Q: The target is a globin domain-containing protein from Galdieria: MVRQVLNSEEIQLVQQSWSKVEDRQHLIGEAFYHLLFETYPSLKPLFRSDMEKQKKLLVNMVDKGVKLLSDTDKLEIALYNLGKRHRKYGVKEEHFPYVGETLLKVLKQFLGDELDEKSLNAWEAIYQYWVVFMLDGMK

The starting nanobody, numbered sequentially like the target, is: QVQLVESGGGLVQAGGSLRLSCAASGFSLSIHPAYWYRQAPGKEREWVAAISFIRNRKEYADSVKGRFTISRDNAKNTVYLQMNSLKPEDTAVYYCYVRYSGLYWGQGTQVTVSA

Structure prediction before any mutation:
């Protein structure tokens, strides 16, 4: 059995939709953490550092993850290393579904009808792909 | 320590139903997409169904759409494949698959559908 590989249509849909919000990345970071803490208040204490830094880190990770979809070998290495950093700082695997749900909702908020169901499904698939390799690094 | 165990296979007449189970141990299924594959004699292993972990979105191969249903129960750490309206061409060994720190397959469970 070969590993799961994202198809080119999914990659295209994600890269196209992300490009439409690139100039609003700081607003996405703010909306993400606002919605995450509103929905899951118990997560707020885990983010005790400078929130401006946390917002930038989130958006930079998404941006890099989207842009590296064109080079999956490099992407997988980057995700593995990101997972190692998450393990070092005590990030828990159980949080990945909450982060994914929040990311999808924020993207839908910013893109509206431009994020059709096919594009939303592509984002879900790509986020799940990201998590697979991050979990490898978290071991 | 990481293990996937399929069960629920057997012999069934065409038109019948079976429910396959895939129990995971050593890791949590709640943070992984899960898949069912099957392999008929003399053929390549083929994808049957998938379920996402964020929205539990279900996808199916065209050959089983409308007849098979994938589901998961995170409390039991188990994925299911409900197979209805079985046909002889569904005869195969069915495998549960999860990508977790490598490639994880179960041992498979035989499904045989008699005419």
């Amino acid at each position: 059995m070969v590993r799961q590989v994202l198809n080119s249509e999914e990659i295209q849909l994600v890269q196209q939709s992300w490009s439409k919000v690139e100039d609003r990345q700081h607003l996405i970071g703010e909306a993400f953490y606002h919605l995450l803490f509103e929905t899951y208040p118990s997560l707020k204490p885990l983010f005790r550092s400078d929130m401006e830094k946390q917002k930038k880190l989130l958006v930079n990770m998404v941006d890099k993850g989207v842009k590296l979809l064109s080079d999956t070998d490099k992407l997988e290495i980057a995700l593995y290393n990101l997972g190692k950093r998450h393990r070092k700082y005590g990030v828990k695997e159980e949080h990945f579904p909450y982060v994914g749900e929040t990311l999808l909702k924020v993207l839908k908020q910013f893109l509206g009808d431009e994020l059709d169901e096919k594009s939303l499904n592509a984002w879900e698939a790509i986020y799940q792909y990201w998590v697979v390799f991050m979990l490898d690094g978290m071991k | 320590q990481v293990q996937l165990v399929e069960s629920g296979g057997g012999l069934v007449q065409a038109g019948g139903s079976l429910r396959l189970s895939c129990a995971a141990s050593g890791f949590s299924l709640s943070i992984h997409p899960a898949y069912w594959y099957r392999q008929a004699p003399g053929k390549e292993r083929e994808w049957v169904a998938a379920i996402s972990f964020i929205r539990n979105r279900k996808e199916y191969a065209d050959s089983v759409k409308g007849r098979f249903t994938i589901s998961r129960d995170n409390a039991k750490n188990t994925v299911y494949l409900q197979m209805n309206s079985l046909k002889p061409e569904d005869t195969a060994v069915y495998y549960c698959y999860v990508r977790y720190s490598g490639l994880y397959w179960g041992q498979g469970t035989q499904v045989t559908v008699s005419a």

A: All structures and binding effects here are computed and would need confirming by experiment.

Q: In the first trial, does the binder gain or lose affinity with I54Y/Y97F/R99F?

A: It is predicted to lose a great deal. In the parent sequence, CDR2 residue I54 packs against target G100, E101, E124 and Y127. In CDR3, Y97 touches target Q4, and R99 forms a salt bridge with target D136. The variant has no reliable pose, so crowding at 54 and the lost charge at 99 are only possible causes.

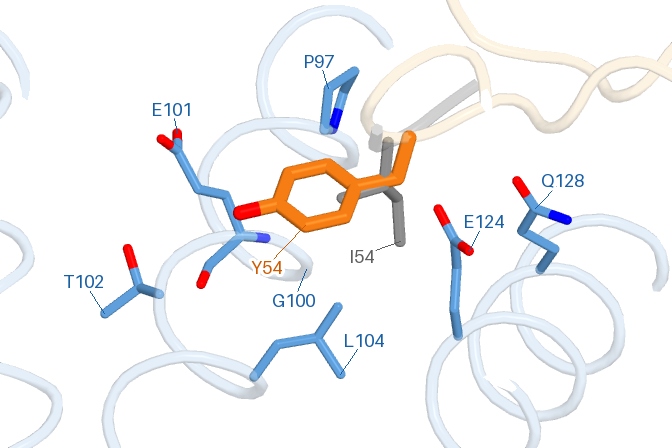
I54Y overlaid on the parent pose near target G100, E101 and E124, with the old side chain gray, the new one orange and target residues blue. These views use one predicted model apiece and draw its polar contacts as dashes; some don't hold up in repeat predictions, and the text doesn't count them.

Q: Does P33I/Y100N/S101R weaken the interaction?

A: No, the modelled interaction tightens greatly, and the pose shifts. In CDR1, P33 rested on target Q128; I33 packs against target E124 and A125 and makes a backbone hydrogen bond to Q128, plausibly using the NH that proline lacks. In CDR3, R101 replaces serine's backbone hydrogen bond to target D136 with a salt bridge. Positions 100 and 101 both leave target K139, and N100 only grazes target V5 and V132. The edits share the credit, and this becomes the parent sequence.

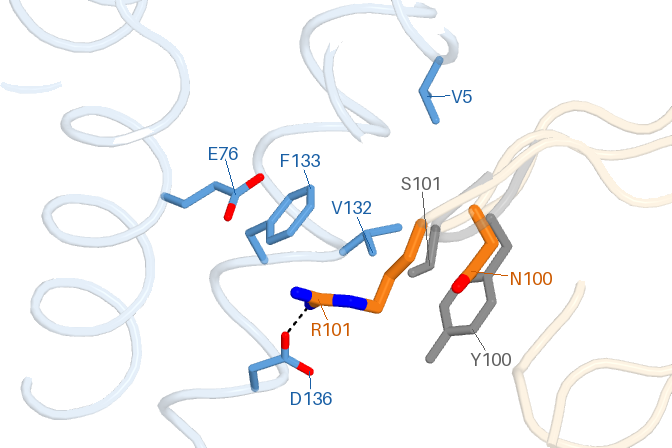
S101R and Y100N near target V132, F133 and D136, with the old binder overlaid on the new pose.

Q: Would I31Y/F53Y/N100F compromise the binder's hold?

A: Yes, the prediction is a much weaker hold. In CDR1, Y31 keeps isoleucine's contacts with target E93, V131 and L135 but loses P97, and binder S28 loses its hydrogen bond to E93. Yet Y53 adds a hydrogen bond to the backbone of target Q128, and F100 reaches target Q4, L6 and Y129. The contacts do not readily explain so large a drop.

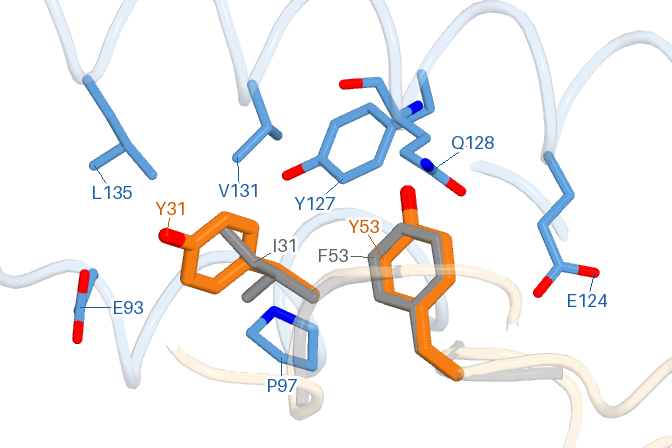
F53Y and I31Y beside target E93, P97, Q128 and V131.

Q: How does L29V/I31V compare with the parent sequence?

A: It is predicted to outperform it, and both edits are kept. Position 29 in CDR1 makes no lasting target contact either way. V31 still packs against target E93, P97 and V131, giving up L135. A compact hydrophobic side chain seems sufficient here, though the contacts do not explain the gain.

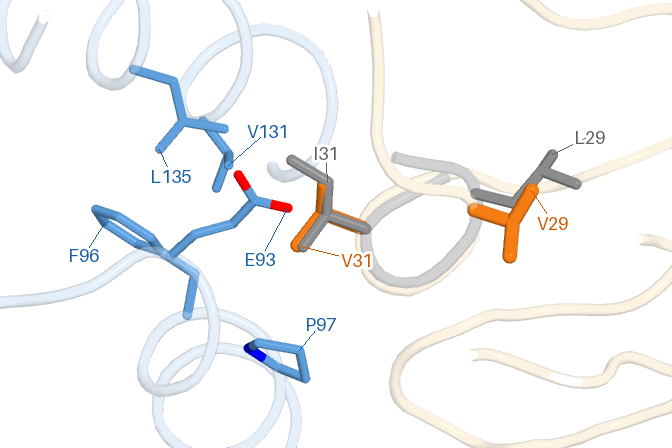
I31V and L29V, with target E93, P97, V131 and L135.

Q: Does S28G/I54A/E59G gain or lose affinity?

A: Predicted affinity falls sharply, and the binder sits differently. G28 loses serine's hydrogen bond to target E93. I54 lay against target P97, G100, L104, E124 and Y127, whereas A54 makes no stable contact. G59 removes a CDR2 negative charge near target E117 and only brushes E93. Any relief from repulsion is apparently outweighed by the lost contacts.

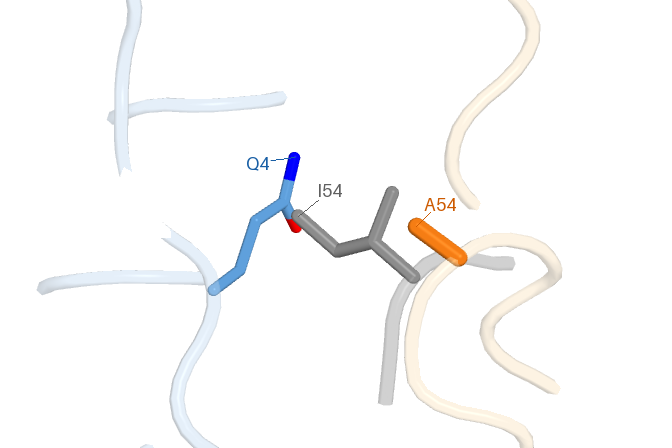
I54A and target Q4, with the old binder overlaid on the new pose.

Q: Does I54L/R55N weaken the interaction?

A: No, it is computed to tighten. L54 covers isoleucine's patch and adds target E101, though it loses a backbone hydrogen bond to target E124. Next along CDR2, R55 had a salt bridge with target E117 and a hydrogen bond to N121. N55 instead packs against target E101 and makes a backbone hydrogen bond to it. The pair may seat the loop better against the helix carrying E101, and it joins the parent sequence.

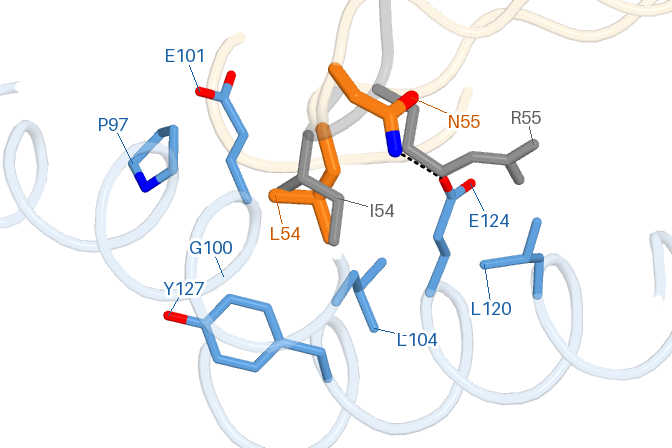
I54L and R55N among target P97, E101, L104 and E124.

Q: Would L54F/N55I compromise the hold?

A: Yes, severely, according to the prediction. F54 touches the same target residues as leucine, but I55 loses both the packing and the backbone hydrogen bond with target E101. Isoleucine's branched side chain may disfavor the loop shape that asparagine allows, although the ring at 54 could also fit poorly.

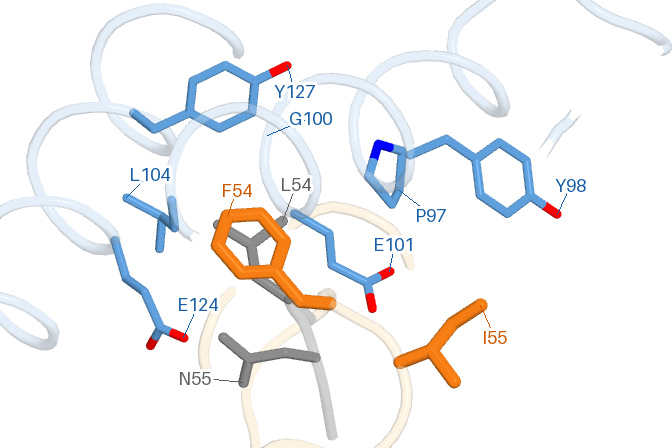
L54F and N55I near target G100, E101, L104 and Y127.

Q: How does V31H/L54R compare with the parent sequence?

A: It is expected to do far worse, and no dependable pose emerges. V31 packed against target P97 and V131, and L54 against target G100, L104 and Y127. Both patches are largely nonpolar, so bigger polar side chains may be hard to bury there, even with glutamates nearby.

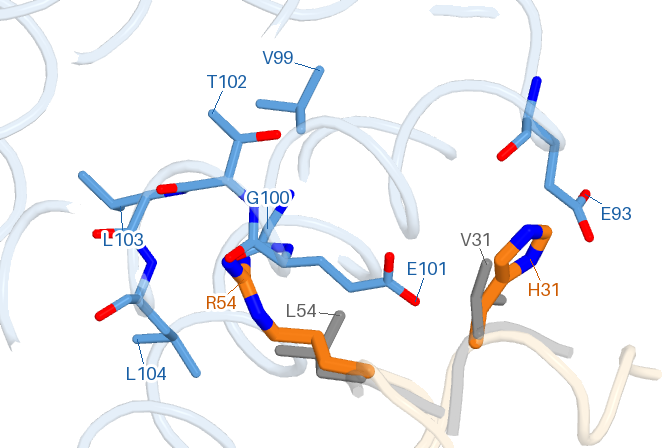
L54R and V31H overlaid on the parent pose near target E93, G100, E101 and L104.

Q: Does S30H/V31R/F53L gain or lose affinity?

A: It loses heavily in the prediction. In CDR1, S30 only skimmed target E93 and P97, where V31 packed. The ring of CDR2 residue F53 lay against target P97, Y127 and Q128. With no trustworthy pose the cause is uncertain, but arginine may overfill valine's place, and leucine lacks the ring's flat surface.

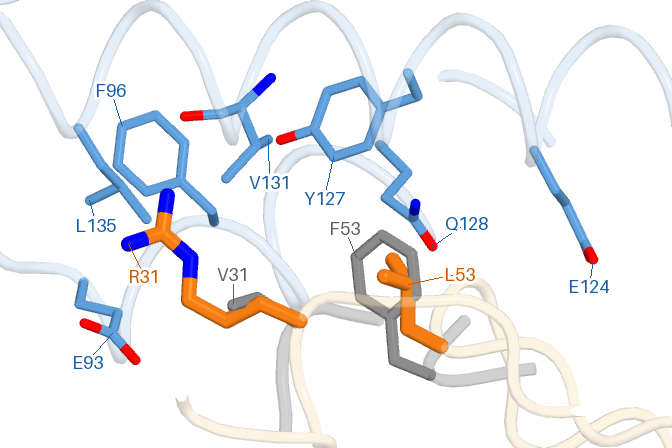
V31R and F53L overlaid on the parent pose near target E93, Y127, Q128 and V131.

Q: Does R57K/L103N weaken the interaction?

A: Yes, the modelled interaction weakens. In CDR2, R57 packed against target L120, hydrogen-bonded to N121 and formed a salt bridge with E124. K57 swaps all that for a salt bridge with target E117, and binder N55 loses its hydrogen bond to target E101. In CDR3, N103 gains a hydrogen bond to the backbone of target Q4, which leucine hardly reached. Lysine keeps the charge but probably cannot bridge several partners as arginine's broad tip does.

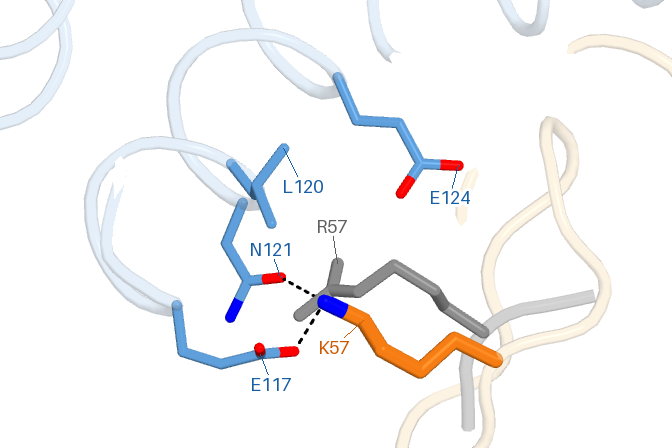
R57K beside target E117, L120, N121 and E124.

Q: Would H32N/N55R compromise the hold?

A: Yes, the computed hold is far weaker. In CDR1, N32 keeps histidine's packing against target Q128 and adds a hydrogen bond. R55 forms salt bridges with target E117 and E124, but both it and L54 lose touch with target E101. That contact may matter more than exposed salt bridges, although losing the histidine ring could contribute.

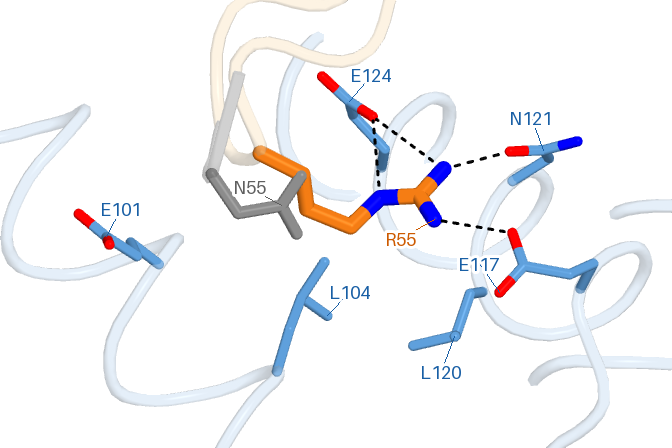
N55R with target E101, E117, N121 and E124.

Q: How does L54P/R101K compare with the parent sequence?

A: It is predicted to fall far short, with no convincing pose. Proline restricts the backbone and lacks leucine's reach across the patch around target L104 and Y127. Lysine keeps a positive charge but may not reproduce R101's packing against target F133 and salt bridge with D136. Either edit could be responsible.

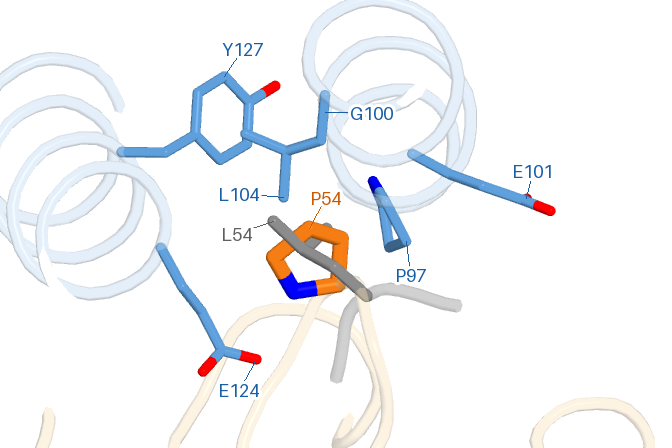
L54P near target P97, G100, L104 and Y127.

Q: Does H32N/R101S gain or lose affinity?

A: The prediction is a large loss. N32 hydrogen-bonds to target Q128 but no longer packs against it. S101 forfeits the salt bridge with target D136 and only grazes V132 and F133. That suggests arginine's length and charge matter, but H32N appeared in another large loss and may share the blame.

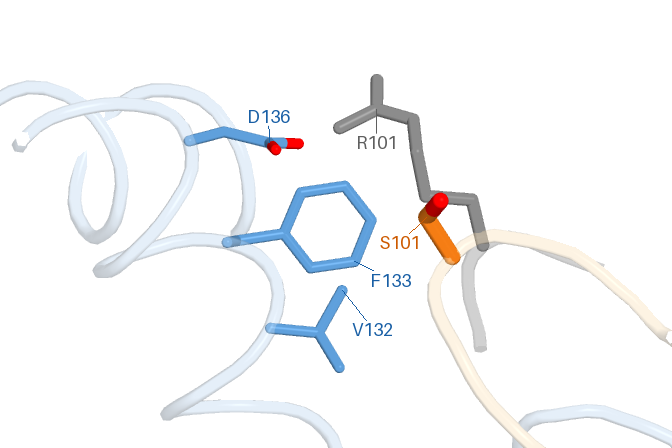
R101S beside target V132, F133 and D136.

Q: Does V31K/L103W weaken the interaction?

A: Yes, it is predicted to weaken greatly, and the pose cannot be trusted. Lysine puts a long, charged chain where valine packed against target P97 and V131. Tryptophan adds bulk where leucine only brushed target Q4 and V5. The result fits a preference for compact, nonpolar residues at 31 without isolating it.

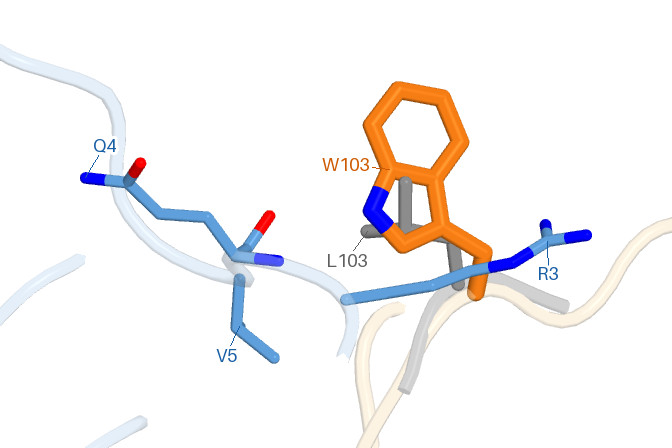
L103W overlaid on the parent pose near target R3, Q4 and V5.

Q: Would N55R/R57K/N100Y compromise the hold?

A: Yes, the expected hold is much weaker. R55 leaves target E101 for salt bridges with E117 and E124. K57 also pairs with E117, giving up arginine's contacts with target L120, N121 and E124. Y100 packs against target V132, which asparagine only grazed, but binder R99 loses its packing against target V5. Again, extra salt bridges seem a poor trade for the parent sequence's CDR2 arrangement.

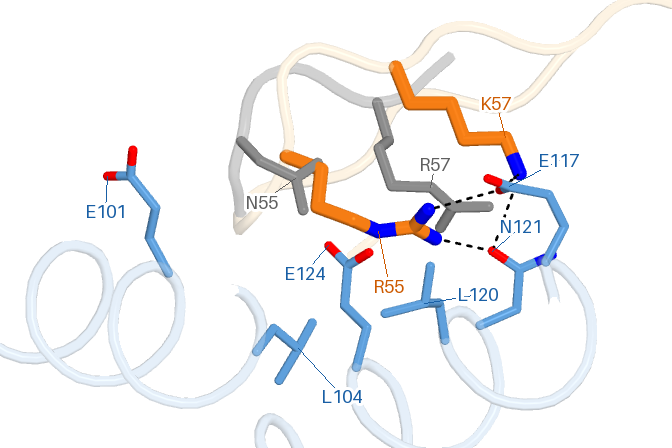
N55R and R57K among target E101, E117, N121 and E124.

Q: Which design comes out best overall?

A: The one carrying L29V/I31V/P33I/I54L/R55N/Y100N/S101R, which has a confidently modelled interface and is predicted to bind far better than the start.

Its sequence is: QVQLVESGGGLVQAGGSLRLSCAASGFSVSVHIAYWYRQAPGKEREWVAAISFLNNRKEYADSVKGRFTISRDNAKNTVYLQMNSLKPEDTAVYYCYVRNRGLYWGQGTQVTVSA

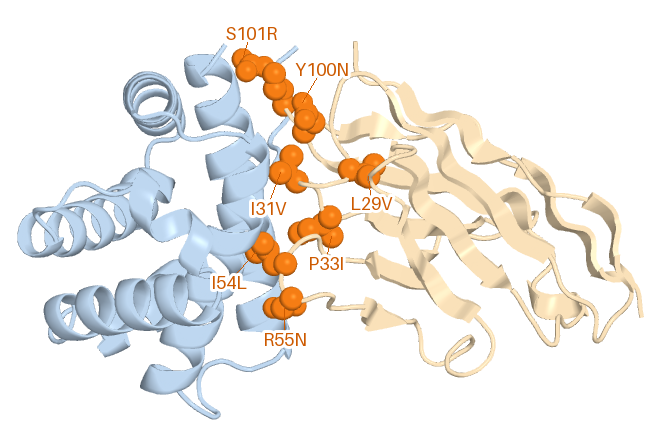
The final complex, with the target pale blue, the binder pale orange and side chains that differ from the start as orange spheres.

Q: What does this target want from a binder?

A: The predictions favor compact hydrophobic packing bordered by well-placed polar contacts, though every trial combined edits, so individual preferences are inferences. In CDR1, that means valine at 31 against target P97 and V131, histidine at 32 against Q128, isoleucine at 33 against E124 and A125, and serine at 28 to hydrogen-bond with E93.

In CDR2, they favor phenylalanine at 53 and leucine at 54 on the patch around target P97, G100, L104 and Y127, asparagine at 55 beside E101, and arginine at 57 spanning N121 and E124. In CDR3, arginines at 99 and 101 pair with target E10 and D136.

They argue against bulky or charged residues at 31; aromatic, charged or very small residues and proline at 54; lysine in place of arginine at 57 or 101; and giving up target E101 for more salt bridges from position 55.